Scientist: An arginine projects from a helix of our target, a bacterial ester cyclase, between charged neighbours and a hydrophobic patch. We have a nanobody designed for that site.

Target sequence: MSLDENREVVRLYSDELWGAGRIELIEQLFAPDFVDRHPDAIPDRPPGRKGIKHDVERVRGMFPDFAMKTEEIICEDDRAGLFWSATASQAATGKQITMSGMQIFRLRDGQIVERWSVFDRAGVMRQLGAG

Starting nanobody: QVQLVESGGGLVQPGGSLRLSCAASGFTFRNAHMTWVRQAPGKGPEWIATIFANGKINYDDSTKGRFTISRDNAKNTLYLQMTSLKPEDTALYYCAKEPPFFGVDSEEGMYYRGPGTQVTVSS

Folding the sequences together gives this model.
Amino acid sequence: MSLDENREVVRLYSDELWGAGRIELIEQLFAPDFVDRHPDAIPDRPPGRKGIKHDVERVRGMFPDFAMKTEEIICEDDRAGLFWSATASQAATGKQITMSGMQIFRLRDGQIVERWSVFDRAGVMRQLGAG
Amino acid sequence: QVQLVESGGGLVQPGGSLRLSCAASGFTFRNAHMTWVRQAPGKGPEWIATIFANGKINYDDSTKGRFTISRDNAKNTLYLQMTSLKPEDTALYYCAKEPPFFGVDSEEGMYYRGPGTQVTVSS
């Protein structure tokens, strides 16, 4: 069923790609024509599926103990929503930081074709700056 | 204020080698995540590699095995060793200071990039 398939795609995105660093899943989970609607503002971030690889590797490189939890997944038609939380340790101090965020996905044929993202960057920056 | 100044570019024959340097000042270099990016005429920026403050390194697949990023925290200097250079490596090469997390959202987390050093690979 396409709703069950879409839910599983989002679960793999959250639990396996981000949560376990399984970069090999990107070509399975993302369409070749994937467009990231709210990418990070870094001007040199690669577009498309390469940007996803770049993001996952960057976060897990900065925070080797990065741990992500799927809080909620909702699906309707060709759309899905993800609410997640995560923890990581600041390398310089050992202090744990916490974060949360949401994505909306558009899917086609069991693959992500668009992603909208928000997360509390200011909260993370304050935790790192306070550090 | 943050300053990044690249050097070491030039004209080189295919198959050759170059070592780029980036002198950094105005921030605590050892705590920063540092990146090399290149841009060829008429193309968008292309990420090459990042070396994190903790010493971990990520490479883009296109130059992996030919390019090596490194840093010297005592000299506040970032390096890119390039080997087996090809005409498609012709570009302006930039050193960049990465924001601390998921892009730029505040002045403290600003992305900074130097003016670049030109690498031209031609016979």
């Amino acid at each position: 069923m396409s709703l069950d398939e879409n839910r599983e795609v989002v679960r793999l995105y959250s639990d396996e790609l981000w949560g376990a660093g399984r970069i090999e899943l990107i070509e399975q989970l993302f369409a070749p024509d994937f467009v990231d609607r709210h990418p990070d503002a870094i001007p040199d971030r690669p577009p498309g599926r390469k940007g996803i690889k770049h993001d996952v590797e960057r976060v897990r490189g900065m925070f080797p103990d990065f741990a992500m939890k799927t809080e909620e997944i909702i699906c309707e038609d060709d759309r899905a929503g993800l609410f997640w939380s995560a923890t990581a340790s600041q390398a310089a101090t050992g202090k744990q930081i916490t974060m949360s965020g949401m994505q909306i996905f558009r899917l086609r044929d069991g693959q992500i074709v668009e992603r909208w993202s928000v997360f509390d960057r200011a909260g993370v920056m304050r935790q790192l700056g306070a550090g | 204020q943050v300053q990044l100044v690249e050097s070491g570019g030039g004209l080189v024959q295919p198959g050759g080698s170059l070592r780029l340097s980036c002198a950094a000042s105005g921030f605590t270099f050892r705590n920063a995540h540092m990146t090399w990016v290149r841009q060829a005429p008429g193309k968008g920026p292309e990420w090459i590699a990042t070396i994190f403050a903790n010493g971990k390194i990520n490479y883009d697949d296109s130059t992996k095995g030919r390019f090596t990023i490194s840093r010297d925290n005592a000299k506040n200097t970032l390096y890119l060793q390039m080997t087996s250079l090809k005409p498609e490596d012709t570009a302006l090469y930039y050193c960049a200071k990465e924001p601390p997390f998921f892009g730029v959202d505040s002045e403290e987390g600003m992305y900074y990039r130097g003016p670049g050093t030109q690498v031209t690979v031609s016979s």

Numbering each chain sequentially, with no antibody scheme, how does the binder meet that arginine?

Colleague: Target Arg58 forms a salt bridge with Glu98 and a hydrogen bond with the backbone of Pro99, both in the binder's CDR3 loop. All structures and binding outcomes here are computed, not measured.

Scientist: What happens with P100V and V104L in CDR3? Pro100 grazes target Arg58 and Met62, while Val104 has no stable contact.

Colleague: The pair is predicted to weaken binding. Val100 rests on target Met62 and Leu104 brushes target Met125, but binder Asn54 loses its hydrogen bond to the backbone of target Gly61. That loss may outweigh the added packing.

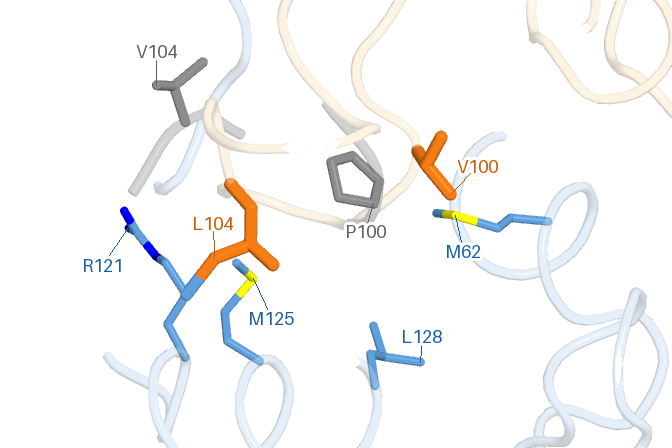
P100V and V104L near target Met62, Arg121, Met125 and Leu128, with old side chains gray, new ones orange and target residues blue. These views use one predicted model apiece and draw its polar contacts as dashes; the text follows the consensus of the predictions, so the two can differ.

Scientist: And P99Q with V104W? Besides bonding to Arg58, binder Pro99 lies against target Ile42.

Colleague: This design is expected to be a much weaker binder. It has no reliable placement on the target, so its contacts cannot tell us why.

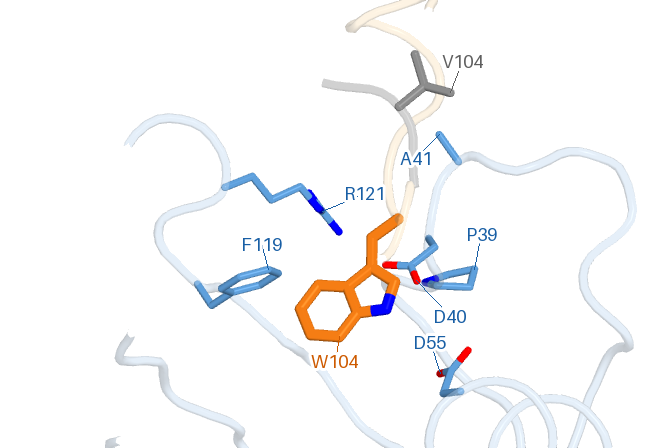
V104W overlaid on the earlier design's pose, near target Pro39, Asp40, Ala41, Asp55, Phe119 and Arg121.

Scientist: How about P99V at that same proline, plus D105Q at a CDR3 position with no lasting contact?

Colleague: That is computed to be very unfavorable, again without a dependable pose. Pro99 may shape the loop so its backbone meets target Arg58, though both replacements come with a second mutation.

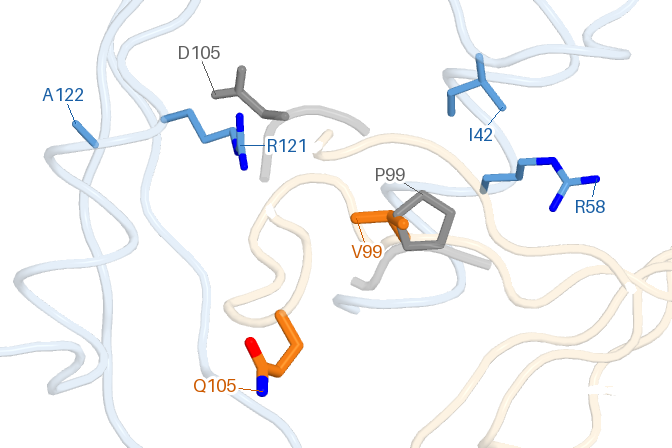
P99V and D105Q with target Ile42, Arg58, Arg121 and Ala122.

Scientist: Take F29I and F101P. Phe29 in CDR1 makes no regular contact, while Phe101 in CDR3 covers target Val59, Met62 and Phe63.

Colleague: The design is predicted to bind far more tightly and becomes the baseline. Pro101 keeps those partners and adds target Arg58. The pose shifts: binder His33 now leans on Arg58 and hydrogen-bonds to its backbone, and binder Thr50 replaces Trp47 against target His54. Some packing on target Asp44 and Gly61 is lost. A compact, rigid ring may seat the loop better against the helix, although F29I could contribute.

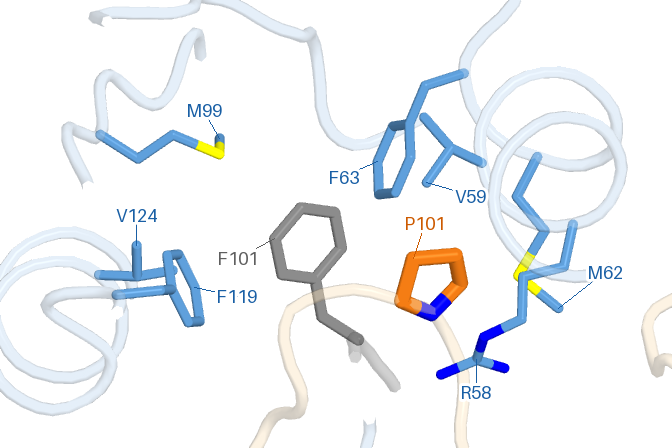
F101P among target Arg58, Val59, Met62, Phe63, Met99, Phe119 and Val124.

Scientist: From there, what of F52Y and P101D? Phe52 in CDR2 touches target His54, Glu57 and Arg58, and Pro101 occupies that hydrophobic patch.

Colleague: They are predicted to weaken binding greatly. Tyr52 adds a hydrogen bond to target His54, and Asp101 forms a salt bridge with target Arg58 but leaves Met62 and Phe63. The new polar bonds probably cannot repay the cost of putting a charge against nonpolar surface.

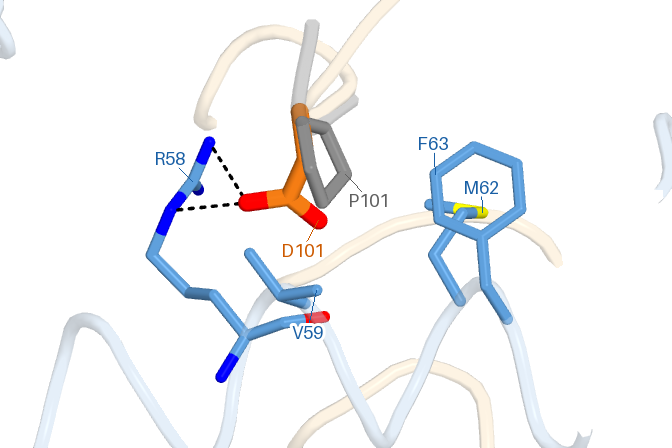
P101D beside target Arg58, Val59, Met62 and Phe63.

Scientist: Suppose that proline changes through P101S, alongside N54T in CDR2, where Asn54 sits against target Gly61?

Colleague: The combination is computed to be strongly unfavorable, and no trustworthy pose emerges. Serine lacks proline's rigidity and nonpolar ring, which may matter, but N54T shares the suspicion.

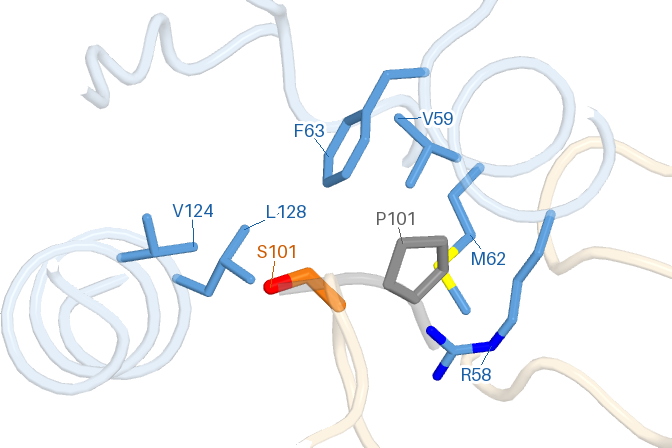
P101S with target Arg58, Val59, Met62, Phe63, Val124 and Leu128.

Scientist: What about A53M and E98Y? Ala53 in CDR2 skims target Gly61 and Met62. Glu98 touches target Ile42, hydrogen-bonds to His54 and pairs with Arg58, though near the target's negative Asp44.

Colleague: Much weaker binding is predicted. Met53 reaches target Met62, and Tyr98 still touches target Ile42 and His54, but glutamate's hydrogen bond and salt bridge are gone. Those bonds seem worth more than relief from repulsion by Asp44.

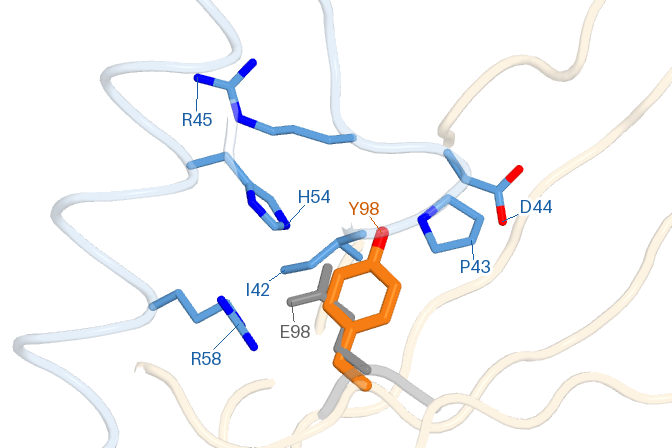
E98Y with target Ile42, Pro43, Asp44, Arg45, His54 and Arg58.

Scientist: And T50I with Y59K in CDR2? Thr50 meets target His54, and Tyr59 just reaches target Lys50.

Colleague: This one is expected to be a far weaker binder. Ile50 has no consistent contact, and Lys59 only grazes target Lys53. Target His54 gains packing from binder Trp47 but loses it from Phe52 and Glu98. Disturbed packing there, or a positive charge near the target's lysines, could be responsible.

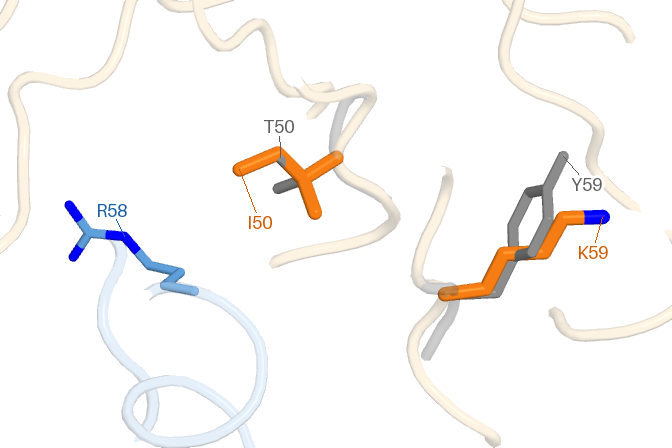
T50I and Y59K with target Arg58, the old binder overlaid on the new pose.

Scientist: How does P101S on the hydrophobic patch fare with G103F? Binder Gly103 lightly touches target Arg121 and Met125.

Colleague: The design is predicted to bind more weakly. Phe103 finds target Leu128, but of proline's partners Ser101 retains only target Val59. Poorer coverage of the patch is a likely cause.

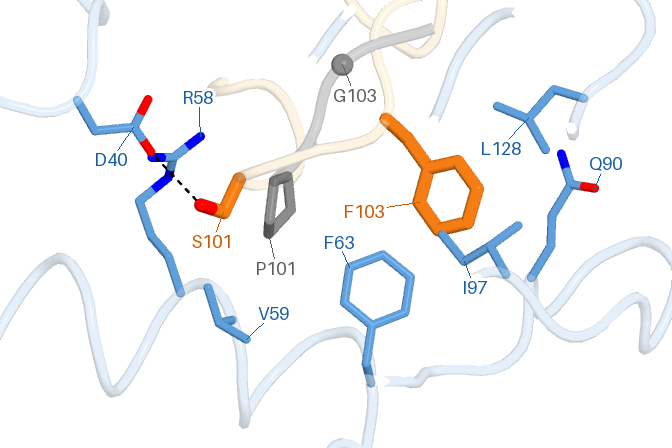
P101S and G103F with target residues including Arg58, Val59, Phe63 and Leu128.

Scientist: Consider F102Y and Y111D in CDR3. Phe102 nestles among target Val59, Phe63, Phe66, Met99 and Phe119, and Tyr111 lies on target Pro43 and Asp44.

Colleague: Together they are computed to be highly unfavorable, leaving the pose uncertain. Burying a hydroxyl in a nonpolar pocket could be costly, as could placing an acid beside target Asp44.

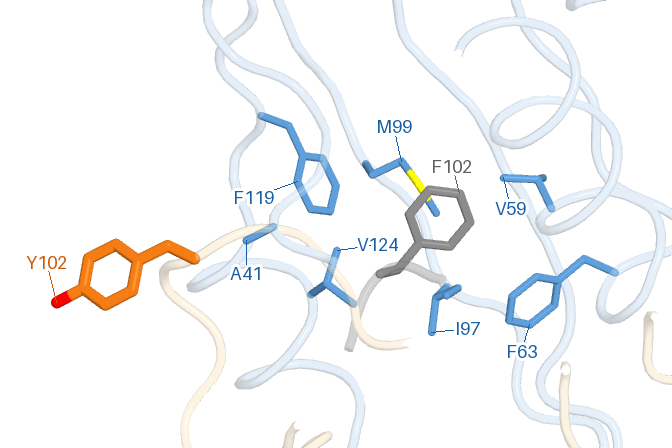
F102Y overlaid on the earlier design's pose, with target residues including Val59, Phe63, Ile97, Met99 and Phe119.

Scientist: What do H33M and P101Y do? His33 in CDR1 bonds to target Arg58's backbone and touches Gly61 and Met62, beside the patch under binder Pro101.

Colleague: They are predicted to weaken binding sharply, and the binder cannot be placed with confidence. Methionine cannot reproduce histidine's hydrogen bond, and tyrosine may be too bulky for the fit that proline allows.

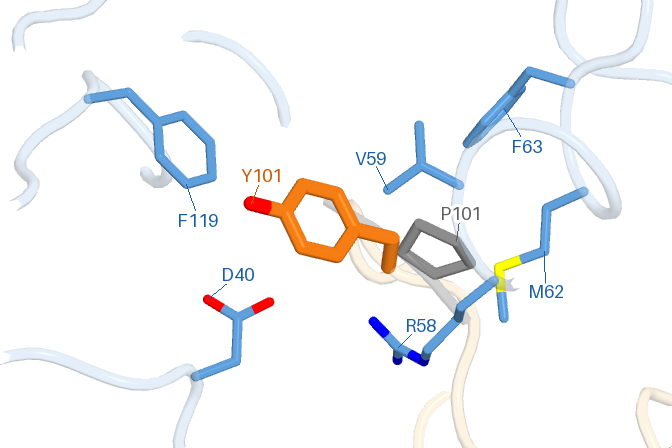
P101Y with target Asp40, Arg58, Val59, Met62, Phe63 and Phe119.

Scientist: And A96K with Y111W in CDR3? Ala96 brushes target Asp44, on the loop where binder Tyr111 rests.

Colleague: Predicted binding is about the same, so the baseline stays. Lys96 forms a salt bridge with target Asp44, and Trp111 keeps target Pro43. The pose shifts, giving framework Pro45 and Trp47 new contacts with that loop, while binder His33 and Thr50 lose target Arg58 and His54, respectively. Gains on the loop appear to cancel losses on the helix.

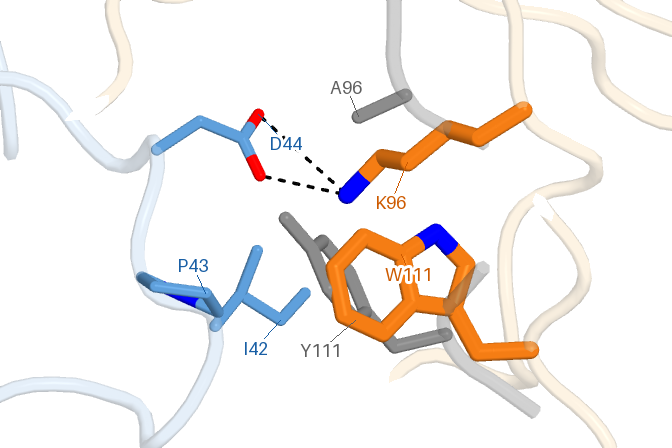
Y111W and A96K beside target Ile42, Pro43 and Asp44.

Scientist: What about N58D and P100A? Binder Asn58, in CDR2, touches target Lys53 and hydrogen-bonds to target Glu57. Pro100 now rests on target Met62.

Colleague: These mutations are predicted to strengthen binding, and both join the baseline. Asp58 forms salt bridges with target Lys50 and Lys53, and the backbone of binder Tyr59 bonds to Lys50. Ala100 only skims target Arg58 and Met62. Target Glu57 now has a like charge nearby and loses its salt bridge to binder Lys56. Pairing with the lysines plausibly outweighs that, though neither mutation is seen alone.

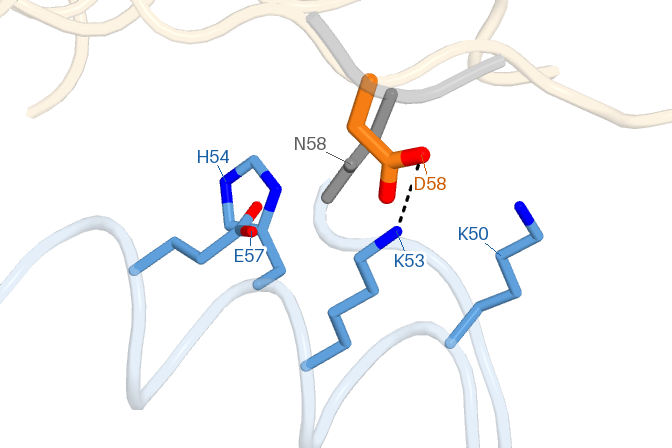
N58D with target Lys50, Lys53, His54 and Glu57.

Scientist: How do F102V and G103K compare? Phe102 fills the target's nonpolar pocket, and Gly103 still grazes target Arg121 and Met125.

Colleague: The result is expected to be a weaker binder. Val102 loses the pocket contacts and merely brushes target Leu128, while Lys103 hardly reaches target Met125. Valine is probably too short to replace the ring, and lysine may add its own cost.

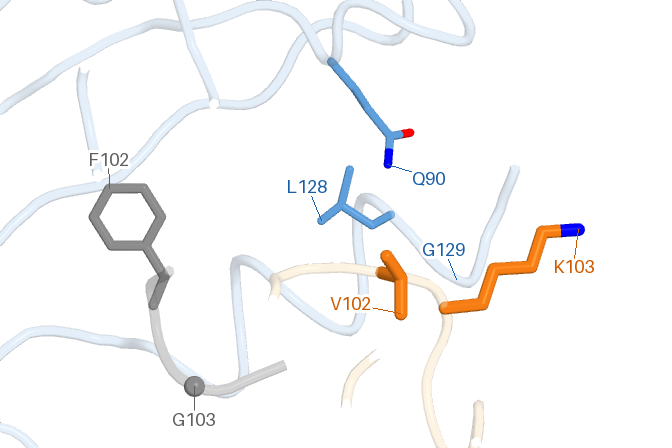
F102V and G103K with target Gln90, Leu128 and Gly129, the old binder overlaid on the new pose.

Scientist: And I57T in CDR2 with M110K in CDR3? Neither original residue makes sustained contact with the target.

Colleague: The pair is computed to be favorable and is carried forward. Neither new residue makes sustained contact either. Elsewhere, binder Lys56 regains its salt bridge to target Glu57, binder Asp58 no longer sits close to that glutamate, and binder Pro99 meets target Pro43. The effect may be indirect, but the contacts do not show how it arises.

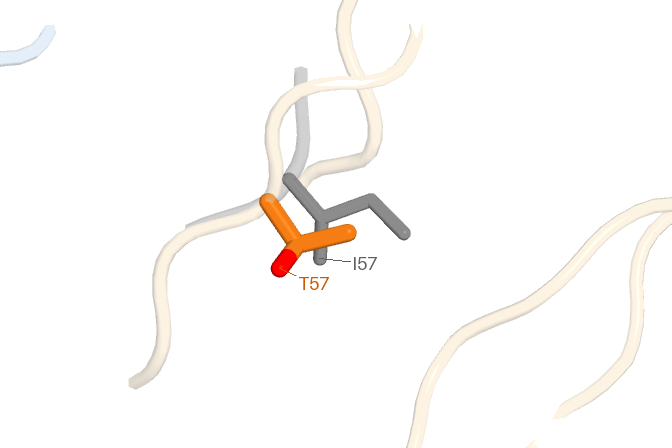
I57T, with no target residue close enough to be drawn.

Scientist: Which design is best overall?

Colleague: The one carrying F29I, I57T, N58D, P100A, F101P and M110K. It is predicted to bind far more tightly than the starting nanobody, with a confidently modelled interface.

Its sequence is: QVQLVESGGGLVQPGGSLRLSCAASGFTIRNAHMTWVRQAPGKGPEWIATIFANGKTDYDDSTKGRFTISRDNAKNTLYLQMTSLKPEDTALYYCAKEPAPFGVDSEEGKYYRGPGTQVTVSS

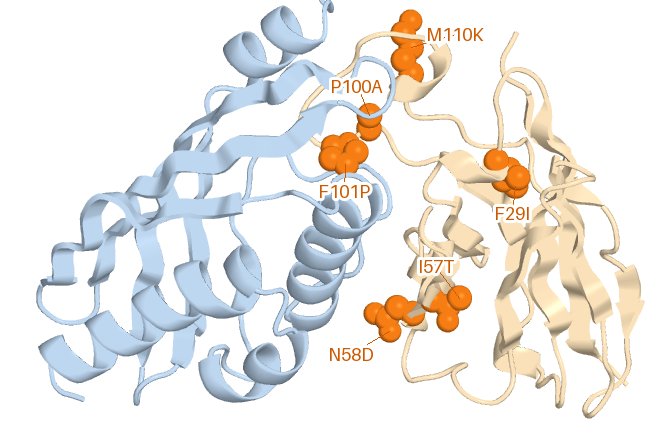
The whole final complex, with the target pale blue, the binder pale orange and side chains that differ from the start as orange spheres.

Scientist: So what does this target want from a binder?

Colleague: The predictions favor surrounding target Arg58 with an acid at binder position 98, the backbone of Pro99, and His33 bonding to the arginine's backbone. They favor compact, nonpolar proline at binder position 101 against target Val59, Met62 and Phe63, and phenylalanine at 102 in the pocket lined by target Phe66, Met99 and Phe119. In CDR2, they favor Thr50 and Phe52 against target His54, an acid at 58 facing target Lys50 and Lys53, and Lys56 facing target Glu57. An aromatic residue at binder position 111 covers target Pro43.

Because the mutations come in pairs, these individual preferences are inferences. The predictions argue against replacing binder Pro99 or Glu98, putting polar or bulky side chains at 101, shrinking Phe102 or giving it a hydroxyl, and trading established contacts on the helix for a new salt bridge.